# Fitting a minibinder to an LTXXQ motif family protein

How do you grip a surface crowded with lysine and arginine? Their tips are charged and favor water or an acidic partner, yet their long stems can pack like hydrocarbon. Scatter some nonpolar and acidic residues among them, across helices and loops, and you have our site on an LTXXQ motif family protein from Dokdonia.

Here is the target: MKHILTMVILCMTITVSAQRGRDGGRMQLSAEQQATLQTKKMTLALDLNDQQANKVYTIQLEQAKKRKAFIAERKKQDRPELTKEQRFELEEKKLDNMIAVQKEMKAILTADQFEKWRKIKLKRQQKGKRKHHRRR

And here is the starting minibinder, 91 residues long: SEEQFFRLSRMVFNGAPIDDIVDLIIEIARVEPPQKVYNELLDILGPQPIDHLEDLVEALQDRYEEDPDNENIYTAYRLVKIVRYLMEQFQ

Folding the sequences together gives this model.
């Protein structure tokens, strides 16, 4: 009873702080929480064993930390739009990160698991490019 | 307003219907400067799964195609598209 009430009060306090500004934080997961959830989703999708899941967690944590740092850095920019040069640099960075992650996953996953992982990624990319069947 | 940004954050975190989220983003784009909207969208949407951002972009694109002269819809669509593009590198 006391522990439940204490947790409710803490959550309400955090919410009030968030209302007063972003220093109290929007409703966001920590990098560790993001990595935990993503790793469990991959465990379900790929049937990861414990050793694989631990290694996948390390990758997911690094990605979550990079994401948070990137968001903070982008907010320092004077405008949202990217120059042609910035678009190229971002695209190169995107592909380099994807290649690095794929190499790490290939080292962790079995051949069958890796093929499933690649299919999931390809479906995600094709979804983004194919808008409704009308797009054709 | 800060109340609208807080409400948006809560809706996104809790998985409110896509159309409700889009309605709020468009309204925020009407009353706030684009740079502030962009910074808040980075904070609120940046941590989301890329599929969630893609659903938002698709809904905003549909709104824009139905009403291409609405500058608030265009602003919301453009900014969410930029956030989606930036965050693709982390998936």
């Amino acid at each position: 009873m006391k522990h439940i009430l204490t947790m409710v009060i803490l959550c309400m306090t955090i919410t009030v702080s968030a209302q007063r500004g972003r220093d109290g934080g929007r409703m966001q997961l920590s990098a560790e929480q993001q990595a935990t959830l993503q790793t469990k989703k991959m465990t379900l999708a790929l049937d990861l064993n414990d050793q694989q899941a631990n290694k996948v967690y390390t990758i997911q944590l690094e990605q979550a930390k990079k994401r948070k740092a990137f968001i903070a850095e982008r907010k320092k920019q004077d405008r949202p739009e990217l120059t042609k040069e910035q678009r190229f640099e971002l695209e190169e960075k995107k592909l380099d990160n994807m290649i690095a992650v794929q190499k790490e996953m290939k080292a962790i996953l079995t051949a069958d698991q890796f093929e499933k992982w690649r299919k999931i990624k390809l479906k995600r990319q094709q979804k983004g490019k194919r808008k409704h069947h009308r797009r054709r | 307003s800060e109340e609208q940004f807080f409400r948006l954050s809560r809706m996104v975190f809790n998985g409110a219907p896509i159309d409700d989220i889009v309605d709020l983003i468009i309204e925020i784009a009407r009353v706030e400067p684009p740079q502030k909207v962009y910074n808040e969208l980075l904070d609120i949407l940046g941590p989301q799964p890329i599929d969630h951002l893609e659903d938002l972009v698709e809904a905003l694109q549909d709104r824009y195609e139905e009403d291409p002269d609405n500058e608030n819809i265009y602003t919301a669509y453009r900014l969410v598209k930029i956030v989606r593009y930036l965050m693709e590198q982390f998936q």

Every structure is modeled, and every binding verdict is a prediction drawn from those models, not a measurement. A script makes each variant by applying a swap to the running best, the best binder so far.

## The binder's tail and helix 3

We begin with Q91->V, at the binder's C-terminus, where glutamine only grazes the target's R67, K121 and R124. Carrying this swap, the binder is predicted to bind better than the starting design, and it becomes the running best.

Valine rests against target Q63, V101 and K121, and its backbone hydrogen-bonds to Q63. A compact nonpolar group probably suits this patch. But the pose also shifts, and binder Q35 and N39 lose contacts with target Q77 and K75, so the cause may not be purely local.

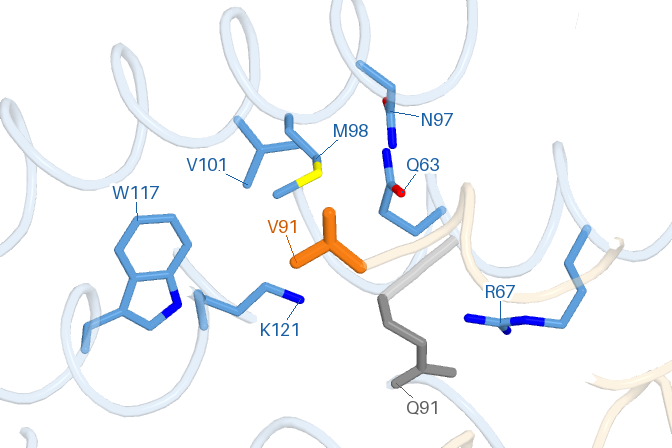
Q91->V, with the old side chain gray, the new one orange, and target residues including Q63, V101 and K121 blue. Throughout, dashed lines are the polar contacts of just the one model drawn; some don't hold up in repeat predictions, and the text doesn't count them.

In helix 3, D43->N neutralizes an aspartate that forms a salt bridge with target K75. With asparagine introduced, predicted affinity holds about steady, and we keep D43. The new residue still lies against K75 and hydrogen-bonds to target Q28, which may make up for the lost charge pair.

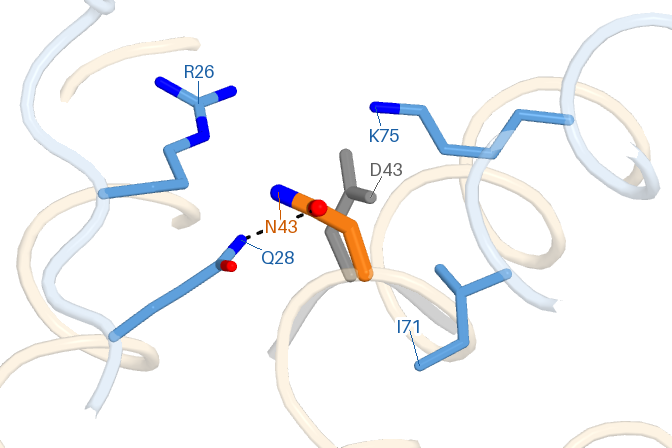
D43->N beside target Q28 and K75.

Back in the tail, F90->L replaces a ring lying against target K66, R67 and F70. If this swap is made, the binder is expected to bind far worse. No reliable pose emerges, so we have no new contacts to inspect. Perhaps a smaller, branched side chain cannot stand in for the flat aromatic face.

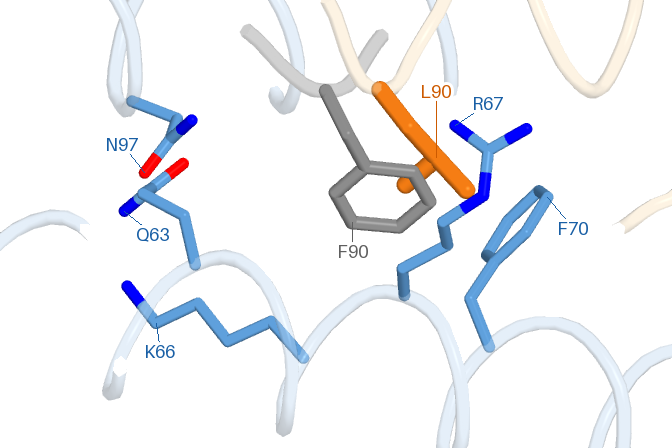
F90->L among target K66, R67 and F70.

F90->R takes that same ring away from target K66, R67 and F70 and offers a flexible cation. Computed for this variant: much weaker binding. Again the binder cannot be placed with confidence. Repulsion from the target's basic residues is plausible, though leucine suggests that losing the ring is costly even without added charge.

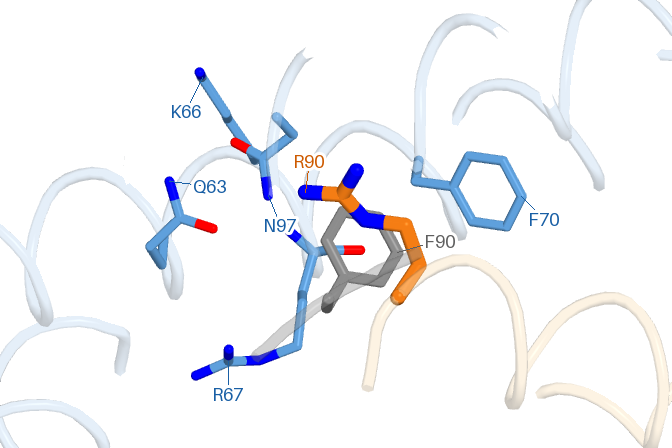
F90->R with target K66, R67 and F70.

E40->K reverses a helix 3 charge that pairs with target R26. The predicted effect on binding is roughly neutral, so E40 stays. Lysine finds no steady partner, and binder E2 and S9 let go of target R26 and M27. Meanwhile, binder L42 meets target K75, and binder Y85 hydrogen-bonds to the backbone of target R87. Either these gains compensate, or the R26 patch contributes little.

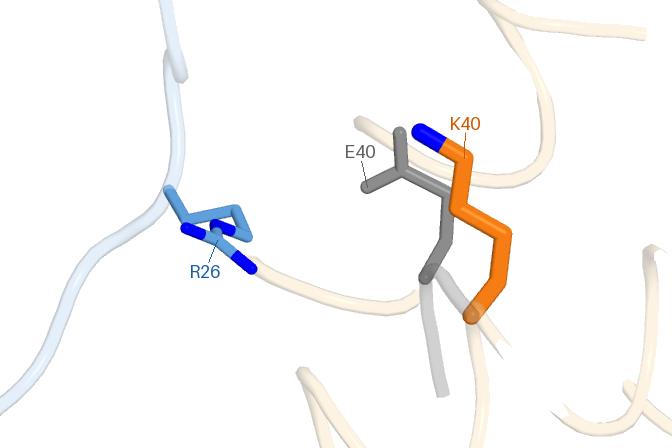
E40->K near target R26.

## Around target F70 and the neighboring loop

R78->G, in binder helix 5, removes a side chain salt-bridged to target E81. Carrying glycine, the binder is predicted to bind worse than the running best. The position now has no lasting contact with the target. The missing bridge is a likely cause, although glycine also tends to destabilize helices.

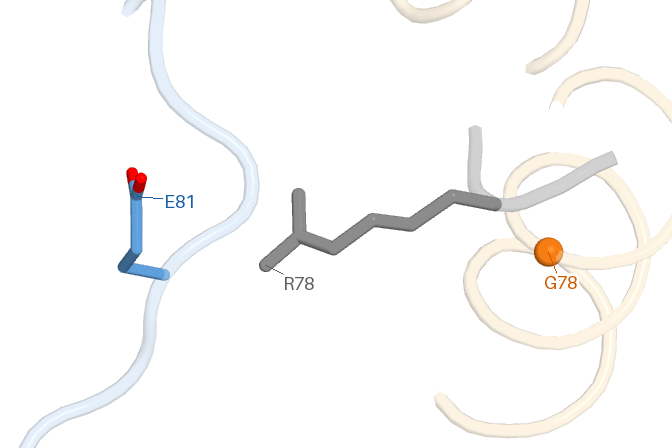
R78->G opposite target E81.

F90->W enlarges the ring that sits against target K66, R67 and F70. With tryptophan introduced, modeled affinity falls, though less steeply than with leucine or arginine. The indole keeps target F70 and reaches N97, but leaves K66 and R67. Aromatic character seems to help here, with phenylalanine the better fit.

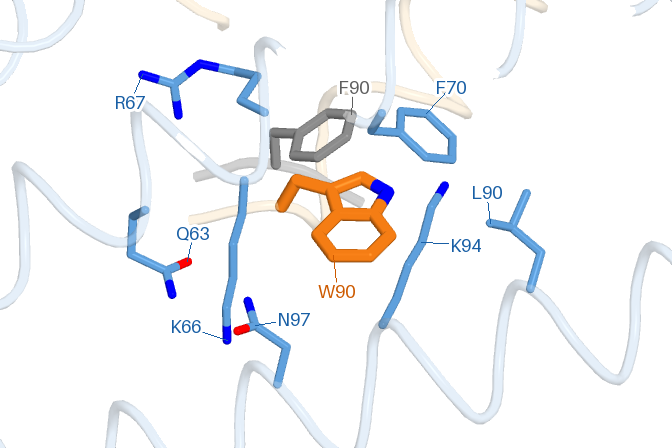
F90->W amid target K66, R67, F70 and N97.

L86->Y alters a helix 5 leucine nestled against target F70, R74 and L82. If we make this swap, the binder is expected to bind worse. Tyrosine keeps those neighbors, adds target L90 and hydrogen-bonds to the backbone of target P80. The contacts alone don't explain the loss; the rigid ring may be awkward to accommodate.

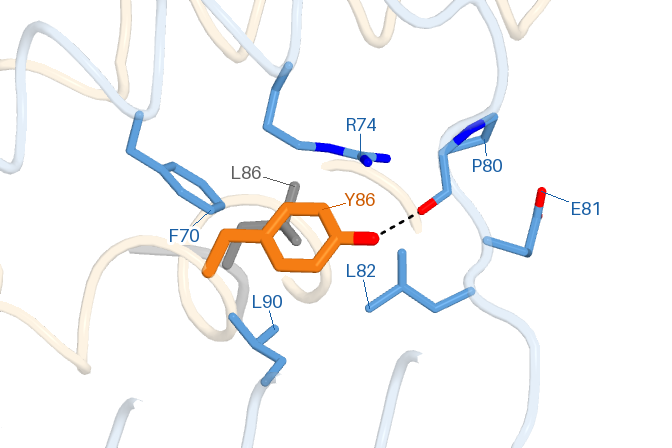
L86->Y surrounded by target F70, R74, P80, L82 and L90.

Q35->R changes a helix 3 glutamine that hydrogen-bonds to the backbone of target D78. Computed for this swap: essentially unaltered binding, so the running best stands. Arginine keeps that bond and leans on D78, while binder Q61 gains a hydrogen bond to the backbone of target K131. Apparently either donor will serve at position 35.

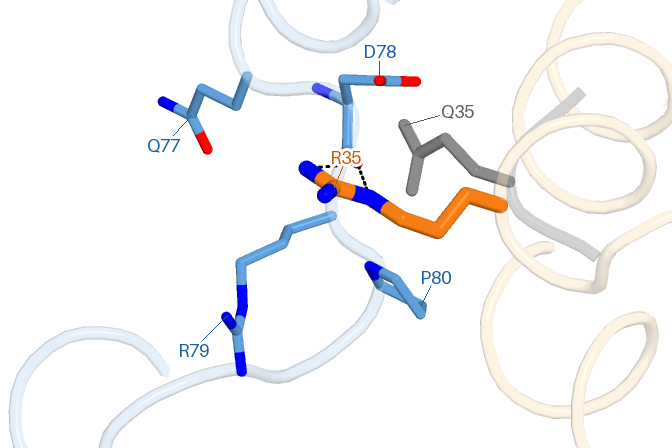
Q35->R alongside target Q77, D78, R79 and P80.

L86->E puts an acid in place of the leucine touching target F70, R74 and L82. The predicted effect on binding is positive, and this variant becomes the running best.

Glutamate preserves that packing and adds a salt bridge to R74. Its methylenes probably do some of leucine's work while its tip answers the target's charge, which tyrosine cannot do. Elsewhere, binder Y38, N39 and Q61 gain contacts with target R74, K75 and K131 respectively, and binder M87 loses target I71.

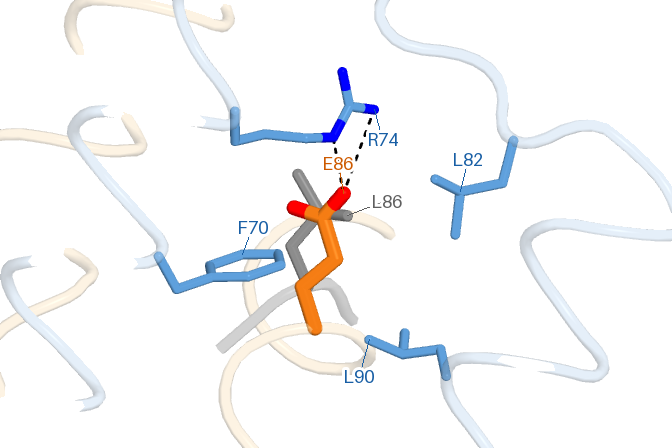
L86->E with target F70, R74, L82 and L90.

Now consider Q35->E. In this running best, the glutamine hydrogen-bonds to the target backbone at Q77 and R79 and lies against D78 and R79. Carrying glutamate, the binder is predicted to bind much like the running best, and we keep Q35. The carboxylate cannot donate hydrogen bonds and merely brushes target D78 and P80, while binder M87 regains target I71. Those backbone bonds seem to count for little overall.

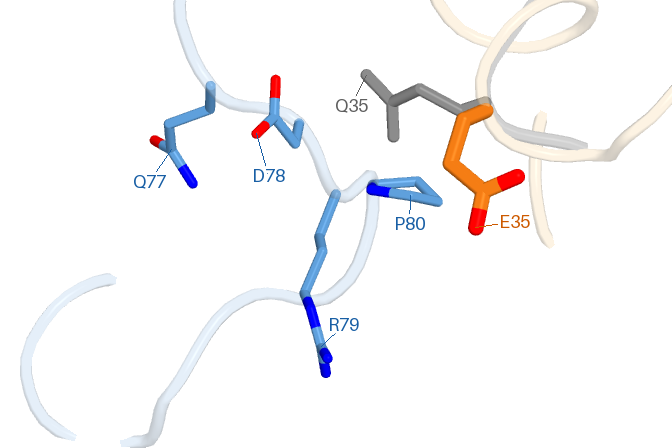
Q35->E beside the target loop from Q77 to P80.

Next door, P34->Y replaces a proline that hardly reaches target P80. With tyrosine introduced, predicted affinity rises, and we carry the swap forward.

The ring lies against target P80 and E81, with a hydrogen bond to E81. Binder R78 now also presses against E81, and binder M87 against target I71, while binder I50 leaves target R124. Aromatic rings often pair well with proline, so fuller coverage of this loop is the likely benefit.

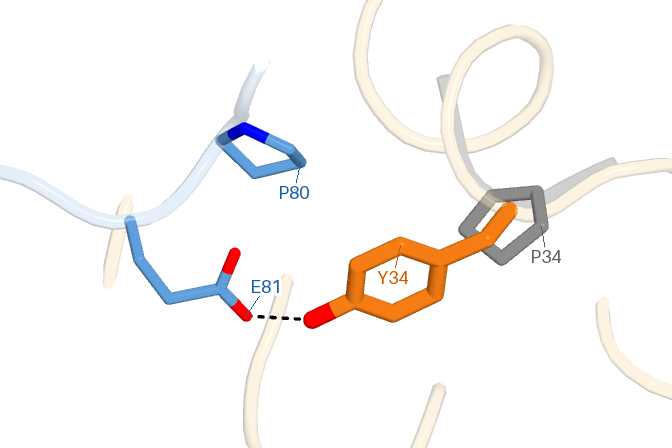
P34->Y next to target P80 and E81.

## Binder helices 1 and 3

R10->Q removes a charge from helix 1, where arginine touches target M27. If this swap is made, the binder is expected to bind about equally well, so R10 stays. Glutamine touches M27 too, suggesting that this contact relies on the side chain's stem more than its charge.

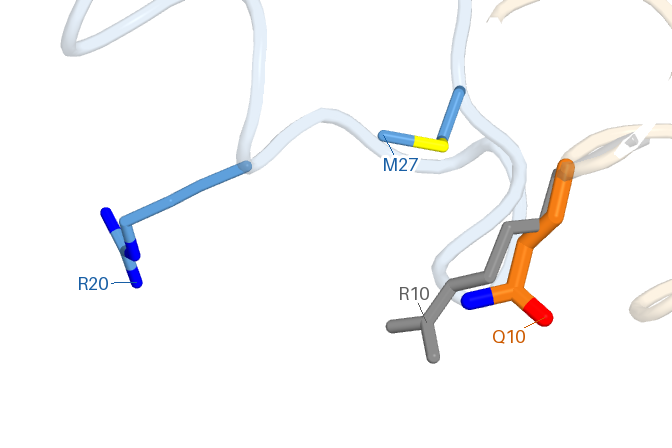
R10->Q with target R20 and M27.

Y38->H shrinks a helix 3 ring that rests on target R74 and P80 and hydrogen-bonds to R74. Computed for histidine: weaker binding. The packing survives, but the hydrogen bond goes, probably because histidine lacks the reach of tyrosine's hydroxyl. Binder Y34 also stops packing against target E81, which may add to the cost, although binder I50 regains target R124.

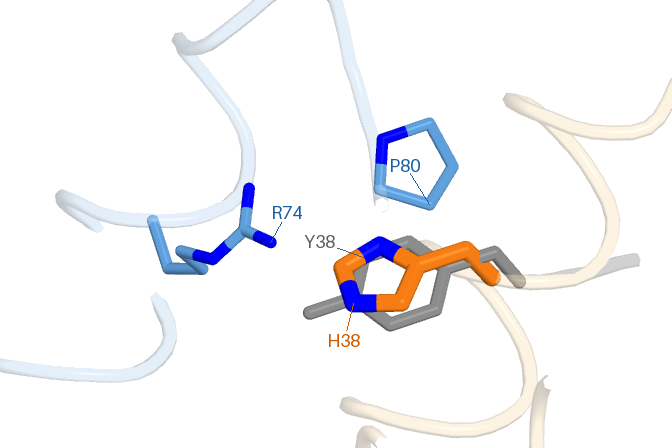
Y38->H near target R74 and P80.

D43->Y places a large ring where aspartate pairs with target K75. The modeled effect on binding is negative. Tyrosine abandons K75, lies against target R26 and Q28, and hydrogen-bonds to target D23 and, through its backbone, to Q28. Since asparagine gives up the salt bridge without a clear penalty, the likelier trouble is added bulk or losing touch with K75 altogether.

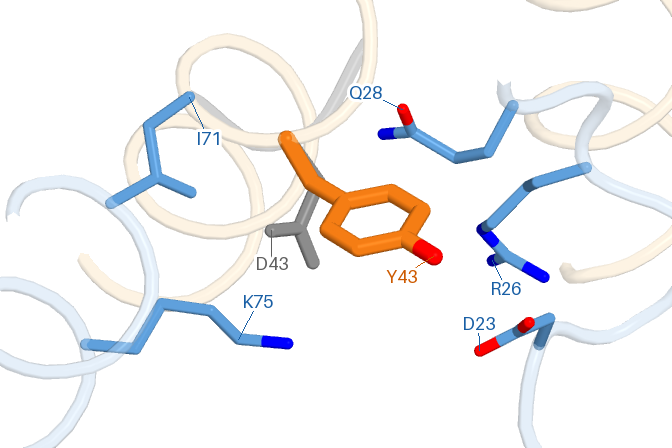
D43->Y among target D23, R26, Q28 and K75.

## Facing the target's C-terminal stretch

R84->K exchanges cations at a helix 5 position with no persistent target contact. Carrying lysine, the binder is predicted to bind like the running best, which we retain. Lysine finds no partner either, so the interface presumably feels little difference.

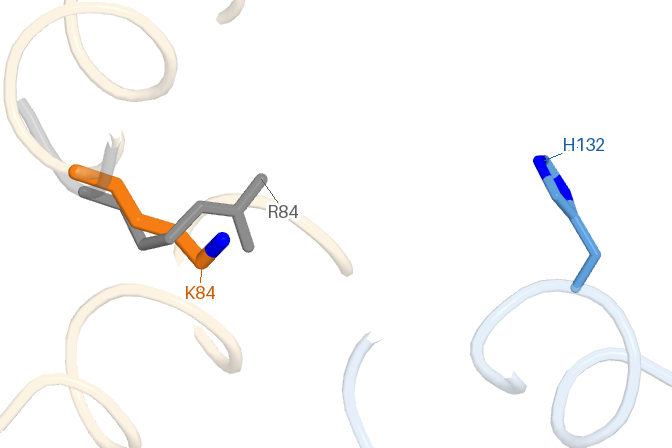
R84->K with target H132.

E54->Q neutralizes a helix 4 glutamate that skims target K127 and G128. With the amide introduced, computed affinity stays about level, and the swap is not kept. Glutamine settles against G128, and binder I50 returns to target R124, but these contacts seem to bring little net benefit.

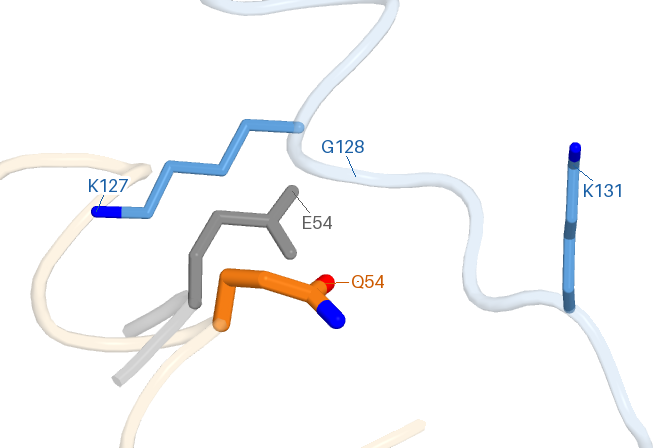
E54->Q near target K127, G128 and K131.

## The interface as a whole

The overall best design carries P34->Y + L86->E + Q91->V. It is predicted to bind far better than the starting design, and its interface is modeled with confidence.

Here is its sequence: SEEQFFRLSRMVFNGAPIDDIVDLIIEIARVEPYQKVYNELLDILGPQPIDHLEDLVEALQDRYEEDPDNENIYTAYRLVKIVRYEMEQFV

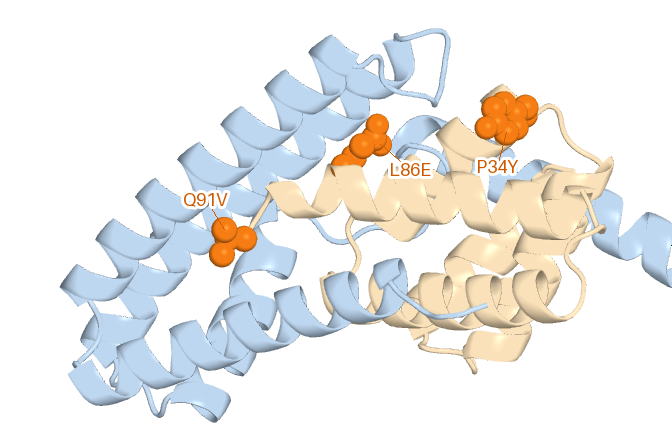
The whole final complex, with the target pale blue, the binder pale orange, and the side chains from P34->Y + L86->E + Q91->V as orange spheres.

So what does this target want? In the binder's tail, the predictions favor phenylalanine at 90, against target K66, R67 and F70, and a compact nonpolar valine at 91. In helix 5, they favor glutamate at 86, which both packs and pairs with target R74, and arginine at 78, facing target E81. In helix 3, they favor tyrosines at 34 and 38, which cover target P80 while hydrogen-bonding to E81 and R74, and a small polar residue at 43, beside target K75.

The swaps tried at binder positions 10, 35, 40, 54 and 84 make little predicted difference. What the predictions advise against is a nonaromatic or oversized side chain at 90, tyrosine at 43 or 86, histidine at 38 and glycine at 78. They favor side chains that fit the space available and, where they have a polar tip, bring it to a suitable partner.